# Side-chain edits in a nanobody against ubiquitin-conjugating enzyme E2 A

The target is ubiquitin-conjugating enzyme E2 A: MSTPARRRLMRDFKRLQEDPPAGVSGAPSENNIMVWNAVIFGPEGTPFEDGTFKLTIEFTEEYPNKPPTVRFVSKMFHPNVYADGSICLDILQNRWSPTYDVSSILTSIQSLLDEPNPNSPANSQAAQLYQENKREYEKRVSAIVEQSWRDC

The starting nanobody, numbered sequentially along its chain: EVQLVESGGGLVQPGGSLRLSCAASGFTSSRSGTSWVRQAPGKGLEWIGRIYSSGRTKYNPSLKSLVTISRDNSKNTLYLQMNSLRAEDTATYYCARKDIIDFSARLIWGQGTTVTVSS

Modelled complex:
Amino acid sequence: MSTPARRRLMRDFKRLQEDPPAGVSGAPSENNIMVWNAVIFGPEGTPFEDGTFKLTIEFTEEYPNKPPTVRFVSKMFHPNVYADGSICLDILQNRWSPTYDVSSILTSIQSLLDEPNPNSPANSQAAQLYQENKREYEKRVSAIVEQSWRDC
Amino acid sequence: EVQLVESGGGLVQPGGSLRLSCAASGFTSSRSGTSWVRQAPGKGLEWIGRIYSSGRTKYNPSLKSLVTISRDNSKNTLYLQMNSLRAEDTATYYCARKDIIDFSARLIWGQGTTVTVSS
């Protein structure tokens, strides 16, 4: 029997198939529509350029009334990403709206790579380097970009 | 169908130069750059360098002075220029690039082109 959350997830997937956003993709895992695998390419012209970052998205039956849990599987160095891959992003927390779908979630995370929020540090070292030593920040980011190519 | 095809390999004398090509076709919208990798007979893979989607390049430090990667977007082709070739540069040379296929990132390899450096 199909639940409201599962029906909404099928619509989200259909939108991704029919109107794919640039540089992001996602699909349900083969055996569980409530768990998705996703990929975000780092934005061109940023330190994350050409990074190939894998994420998981875990939904509950309360979706879309409650946000999913999104986590980077690829190693990350970013002011707003915790060591365990979880993401400090307001639309996944207190500014969630049921009108957001998987496409908008992925594009928002991709945009976060380009525009870190220094007022919500999840990684204090990354946040400090971003603000105080951009050259070293970019070196650290370049290393995880290269690692993202090997993790696939 | 997504495809990479290398060409330009062959026999070259020590001290010589050679330019390899990697023609790309079938890639959709891609923000992923392309890497050159080589494999000498009986050895593992050695990363040579990468050209990013923006056009900037990065090289294996041990090879940086000997190679240059460039691109001609009008032909969907990238190049590997190699100079001052030595016998140890004998290898099969591949290009590799990621694309999104069936909603996942997959690494696409070419068939390779063989360079033999011998007098």

All structures and changes in binding described here are predicted, not measured.

## Trial 1: Tyr52 to Lys

Binder Tyr52, in CDR2, rests against target Glu49, Asp50 and Trp149. The model says that changing it to Lys weakens the interface relative to the parent, the best design so far, which here is the starting nanobody.

The variant cannot be placed reliably on the target. A positive charge looks attractive beside acidic residues, but it probably cannot replace the packing surface of an aromatic ring.

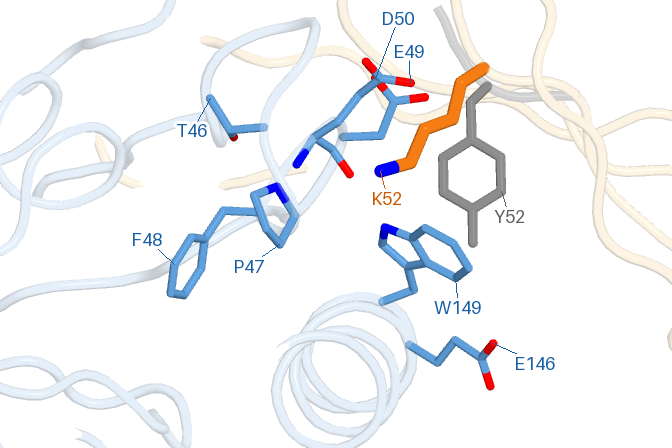
Tyr52 to Lys, overlaid on the parent's pose near target Glu49, Asp50 and Trp149, with the old side chain gray, the new one orange and target residues blue. In every panel, a dashed line is a polar contact in that particular model; some don't hold up in repeat predictions, and the text doesn't count them.

## Trial 2: Arg50 to Lys

Binder Arg50, in CDR2, forms a salt bridge with target Asp50 and lies against Trp149. Arg50 to Lys, compared with the parent, produces looser predicted binding.

The new contacts are uncertain. Lysine keeps the charge, so the difference may lie in shape and in how each side chain meets the tryptophan ring.

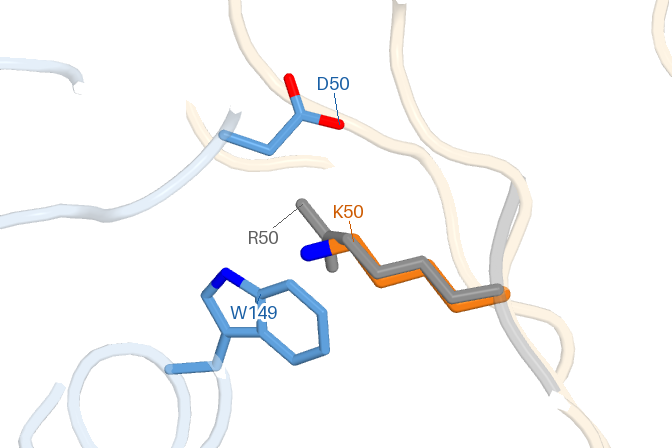
Arg50 to Lys, beside target Asp50 and Trp149.

## Trial 3: Tyr52 to Glu and Ser53 to Pro

In CDR2, Tyr52 touches target Glu49, Asp50 and Trp149, while binder Ser53 hydrogen-bonds to Asp50 through both backbone and side chain. The complex bearing Glu52 and Pro53 is predicted to be looser than the parent's.

No dependable structure emerges. Glutamate brings negative charge to an acidic patch, and proline has neither a hydroxyl nor a backbone NH to donate. Either edit could be responsible.

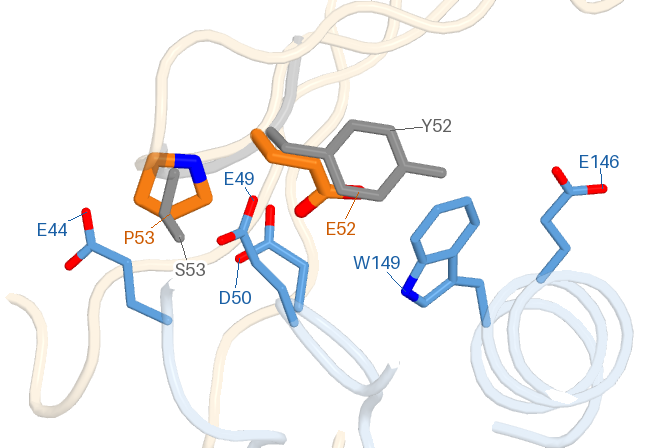
Tyr52 to Glu and Ser53 to Pro, overlaid on the parent's pose near target Glu44, Glu49, Asp50 and Trp149.

## Trial 4: Ser32 to Arg

Binder Ser32, in CDR1, sits against target Phe41. The Arg32 variant's predicted binding outperforms the parent's, and it becomes the new parent.

Arg32 still touches Phe41, while binder Arg50 loses its salt bridge to target Asp50. Arginine's length and flat, charged tip may suit the aromatic ring, though the contacts alone do not explain the gain.

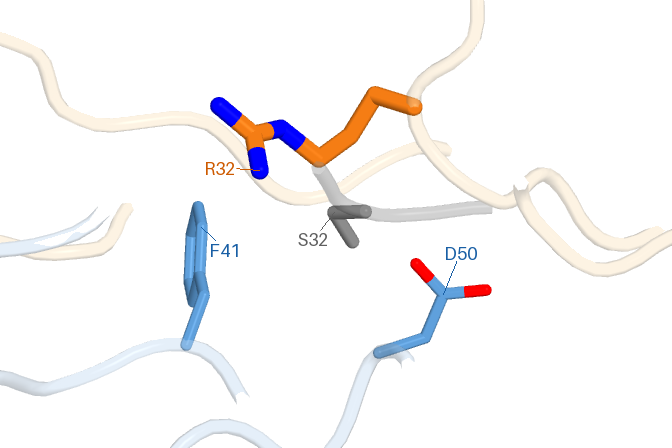
Ser32 to Arg, with target Phe41 and Asp50.

## Trial 5: Lys98 to Leu

Binder Lys98, in CDR3, contacts target Thr52 and Trp149 and hydrogen-bonds to the Trp149 backbone. According to the model, Lys98 to Leu greatly weakens the interface.

The variant's position on the target is unresolved. Leucine's side chain cannot donate that hydrogen bond, and in this particular parent there may be nothing to compensate.

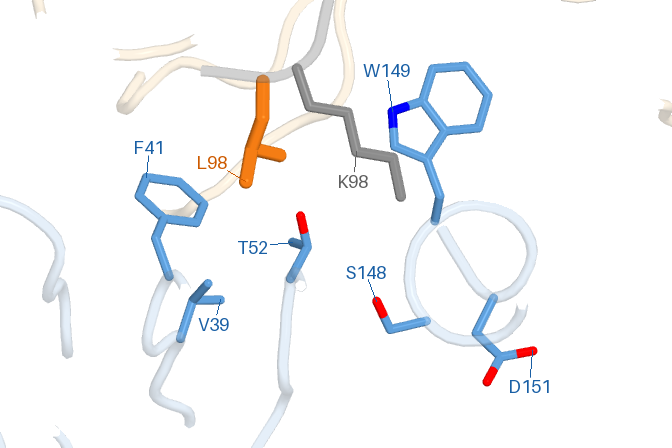
Lys98 to Leu, near target Phe41, Thr52 and Trp149.

## Trial 6: Phe103 to Thr

Binder Phe103, in CDR3, nestles among target Phe13, Leu16 and Gln17 on a helix and Gly26 and Ala27 on a strand. Against the parent, Phe103 to Thr produces much looser computed binding.

There is no trustworthy pose to inspect. Small, polar threonine probably leaves empty the space that the ring fills between helix and strand.

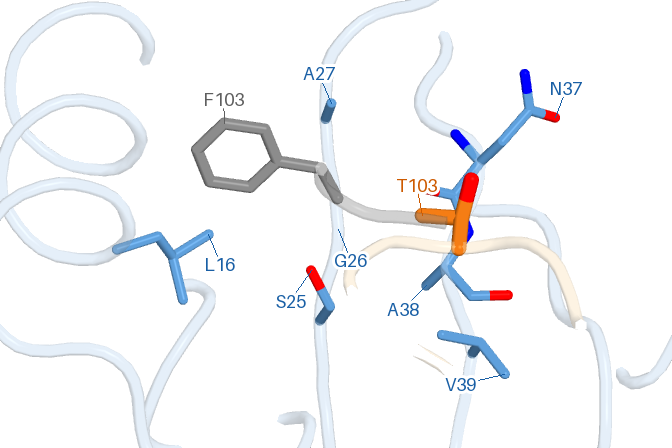
Phe103 to Thr, overlaid on the parent's pose near target Leu16, Gly26 and Ala27.

## Trial 7: Lys98 to Asp and Arg106 to Glu

Both edits reverse a charge in CDR3, where Lys98 engages target Thr52 and Trp149 and binder Arg106 has no consistent partner. The complex bearing Asp98 and Glu106 is expected to be far looser than the parent's.

The model settles on no clear arrangement. Added negative charge plausibly clashes with a site that includes target Asp50, but the effects of the edits cannot be separated.

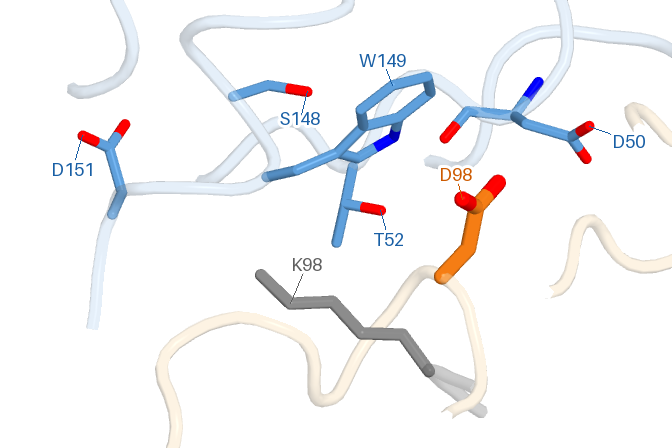
Lys98 to Asp, overlaid on the parent's pose near target Asp50, Thr52 and Trp149.

## Trial 8: Ser53 to Arg

Binder Ser53 touches target Glu44 and hydrogen-bonds to Asp50. In predicted binding, the Arg53 variant falls far short of the parent.

Its contacts cannot be assigned with confidence. The charge complements these acidic neighbors, so size is the likelier problem: arginine may not fit where serine makes close hydrogen bonds.

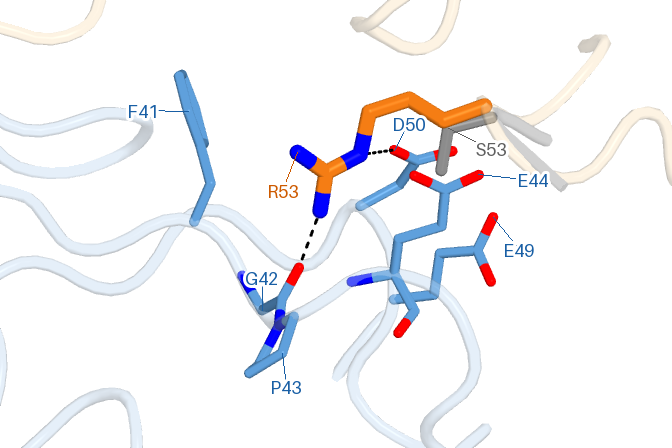
Ser53 to Arg, among target Glu44, Glu49 and Asp50.

## Trial 9: Arg32 to Phe

Binder Arg32, carried forward from trial 4, lies against target Phe41. The model says Arg32 to Phe weakens the interface severely.

No reliable complex is available to show why. Aromatic rings often pair well, but this position may need a polar or more adaptable side chain.

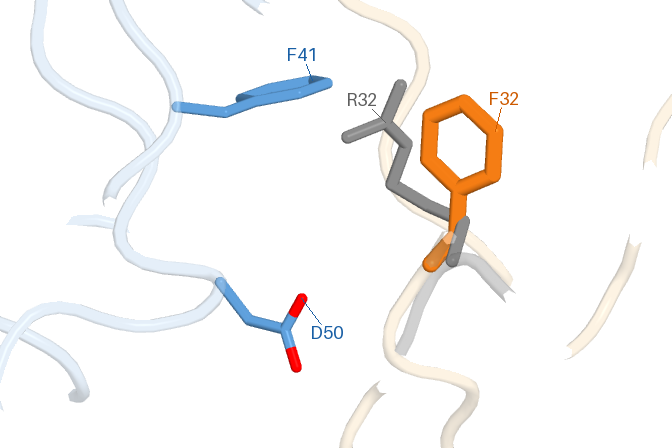
Arg32 to Phe, overlaid on the parent's pose near target Phe41 and Asp50.

## Trial 10: Tyr52 to Asn

Binder Tyr52 still spans target Glu49, Asp50 and Trp149. Replacing it with Asn produces far looser predicted binding than the parent's.

The bound geometry is uncertain. Asparagine can form hydrogen bonds but has much less reach and surface, which suggests, as lysine does, that the ring matters.

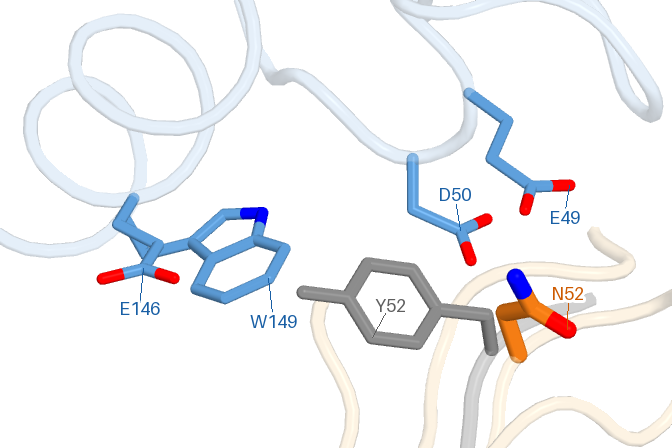
Tyr52 to Asn, overlaid on the parent's pose near target Glu49, Asp50 and Trp149.

## Trial 11: Asp99 to Glu

Binder Asp99, in CDR3, only grazes target Phe41. The complex bearing Asp99 to Glu is predicted to be tighter than the parent's, so Glu99 is carried forward with Arg32.

Glu99 also makes only marginal contact, and the changes lie elsewhere. Target Glu146 gains a salt bridge with binder Arg50 and a hydrogen bond with Tyr52, losing its bridge to Lys58. Binder Tyr52 leaves target Trp149, and binder Lys98 trades target Thr52 for Phe41. The longer side chain may act indirectly, by shifting how the loops sit.

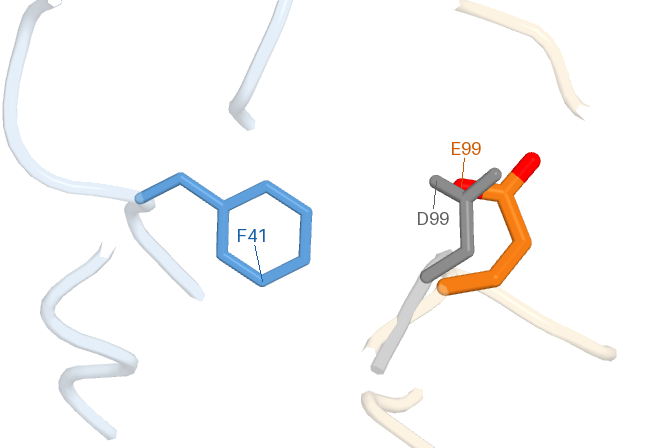
Asp99 to Glu, beside target Phe41.

## Trial 12: Arg50 to Leu and Lys98 to Asn

Binder Arg50 now pairs with target Glu146 and touches Trp149, while binder Lys98 contacts target Phe41 and Trp149. With Leu50 and Asn98, predicted binding roughly parallels that of the parent, which is retained.

Leu50 keeps the Trp149 contact, and Asn98 keeps only Phe41. Target Glu146 regains its salt bridge with binder Lys58 and loses its hydrogen bond with Tyr52. Neither replaced charge appears essential here, perhaps because Lys58 compensates.

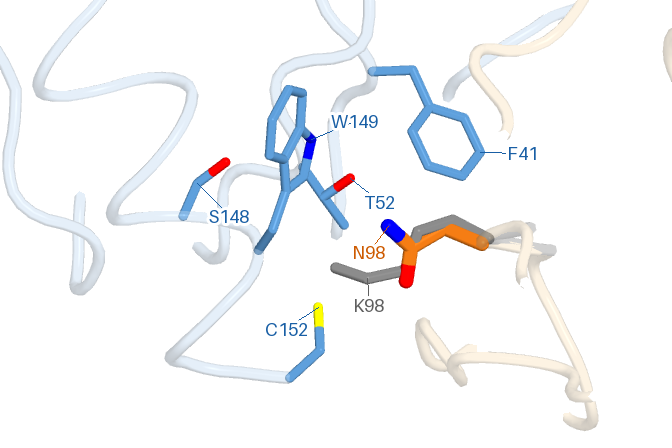
Lys98 to Asn, near target Phe41, Thr52 and Trp149.

## Trial 13: Arg50 to Val and Ile100 to Ser

Binder Arg50 engages target Glu146 and Trp149, and Ile100 in CDR3 covers the target's strand residues Val24, Ser25 and Phe41. The model says Val50 and Ser100 together greatly weaken the interface.

The variant has no well-defined placement. Both edits shorten a side chain and could cost packing, but this trial cannot apportion the loss.

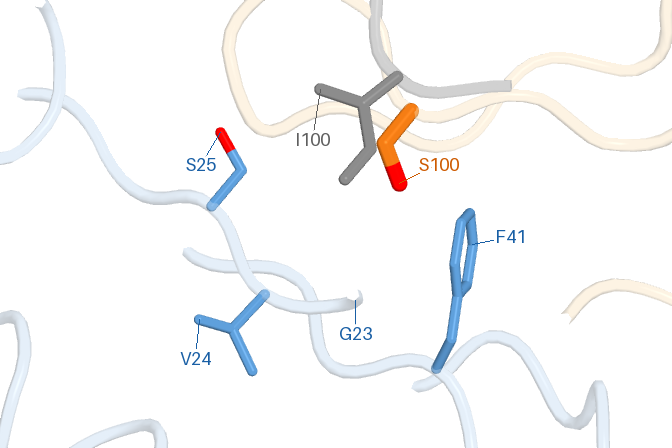
Ile100 to Ser, overlaid on the parent's pose near target Val24, Ser25 and Phe41.

## Trial 14: Ser53 to Tyr

In this parent, binder Ser53 touches target Glu44 and hydrogen-bonds to Glu49 and Asp50. Ser53 to Tyr produces much looser modelled binding.

Tyr53 keeps the Glu44 contact and makes a backbone hydrogen bond to Glu49, but the bonds to Asp50 disappear. Among other shifts, binder Arg50 switches from target Glu146 to Asp50, and binder Lys98 leaves target Phe41. As with arginine, bulk probably disrupts the close fit that serine allows.

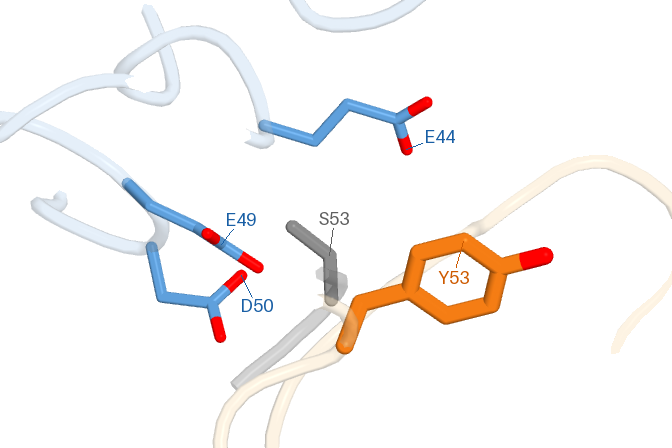
Ser53 to Tyr, among target Glu44, Glu49 and Asp50.

## Trial 15: Ile100 to Ser

Binder Ile100, which lies over target Val24, Ser25 and Phe41, now changes alone. The complex bearing Ser100 is predicted to be far looser than the parent's.

Its structure remains uncertain, but serine probably buries too little of this largely nonpolar patch. This edit could account for the loss in trial 13 without any contribution from Val50.

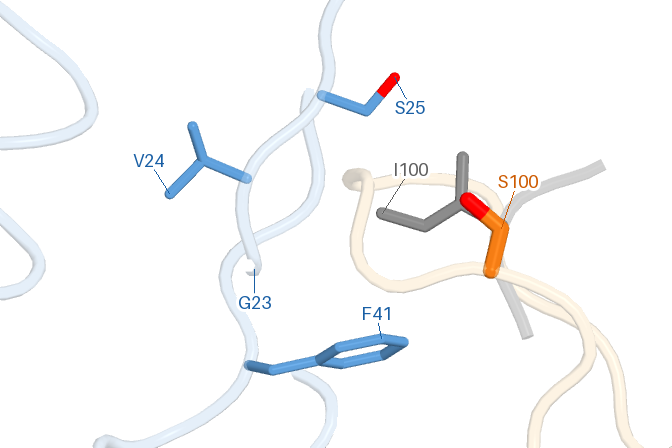
Ile100 to Ser, overlaid on the parent's pose beside target Gly23, Val24, Ser25 and Phe41.

## Trial 16: Lys98 to Leu and Leu107 to Tyr

In CDR3, Lys98 touches target Phe41 and Trp149, and binder Leu107 also meets Trp149. The variant with Leu98 and Tyr107 outperforms the parent in predicted binding, and both edits are kept.

Leu98 fits against target Thr52, Trp149 and Cys152, while Tyr107 hydrogen-bonds to the Trp149 backbone and touches Cys152. Binder Tyr52 returns to Trp149, and the backbone of binder Phe103 bonds to target Ser25. Target Glu146 exchanges binder Arg50 and Tyr52 for Lys58, and binder Gly33 loses its backbone bond to target Asp50.

Compare trial 5, where Leu98 alone causes a large predicted loss. Tyr107 may supply the hydrogen bond that leucine cannot. However, this parent also carries Glu99, so the difference cannot be assigned to Tyr107 alone.

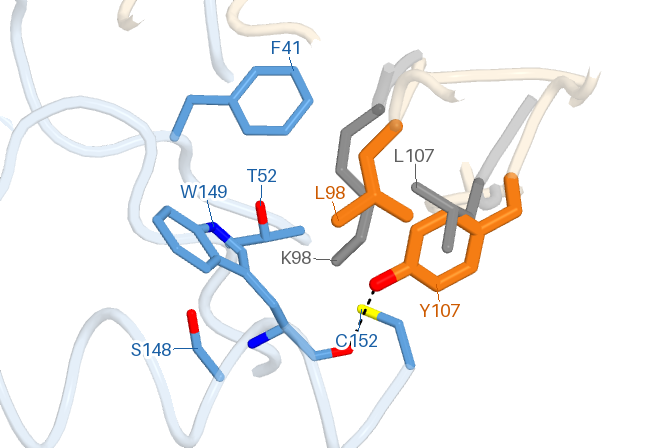
Lys98 to Leu and Leu107 to Tyr, near target Thr52, Trp149 and Cys152.

## The design with Arg32, Leu98, Glu99 and Tyr107

The best design in the series combines Ser32 to Arg, Lys98 to Leu, Asp99 to Glu and Leu107 to Tyr. Its predicted binding is far better than the starting nanobody's, and its interface is modelled with confidence.

Its sequence is: EVQLVESGGGLVQPGGSLRLSCAASGFTSSRRGTSWVRQAPGKGLEWIGRIYSSGRTKYNPSLKSLVTISRDNSKNTLYLQMNSLRAEDTATYYCARLEIIDFSARYIWGQGTTVTVSS

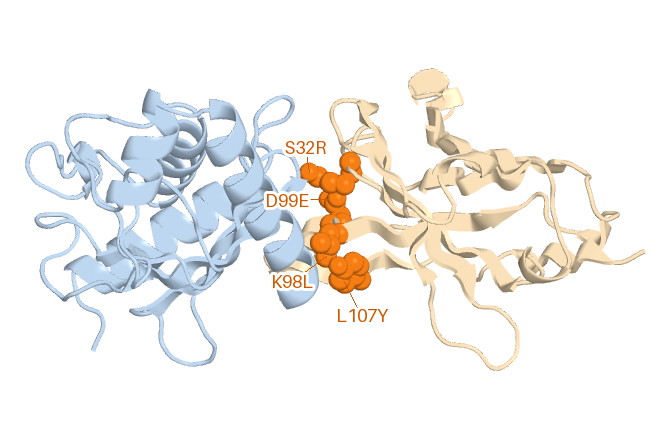
The whole final complex, with the target pale blue, the binder pale orange and side chains that differ from the start as orange spheres.

## What this target wants from a binder

The predictions favor substantial hydrophobic side chains in CDR3: Ile100 over target Ser25 and Phe41, and Phe103 between the target's helix and strand. Around target Trp149 and Cys152, they favor nonpolar packing together with a hydrogen-bond donor, as binder Leu98 and Tyr107 provide.

At the acidic patch of target Glu44, Glu49 and Asp50, they favor an aromatic ring at binder position 52 and a small, hydrogen-bonding serine at 53. Binder Arg31, Arg56 and Lys58 form salt bridges with target Glu44, Glu49 and Glu146, respectively, though no trial tests them. Arginine is preferred at binder position 32, against target Phe41, and glutamate at 99, apparently for indirect reasons.

The predictions argue against small polar residues at binder positions 100 and 103, loss of the ring at 52, bulk at 53, Phe at 32, Lys at 50, and acids at 98 and 106 together. Complementary charge does not appear to make up for poor fit, and an edit such as Lys98 to Leu has to be judged together with its neighbors.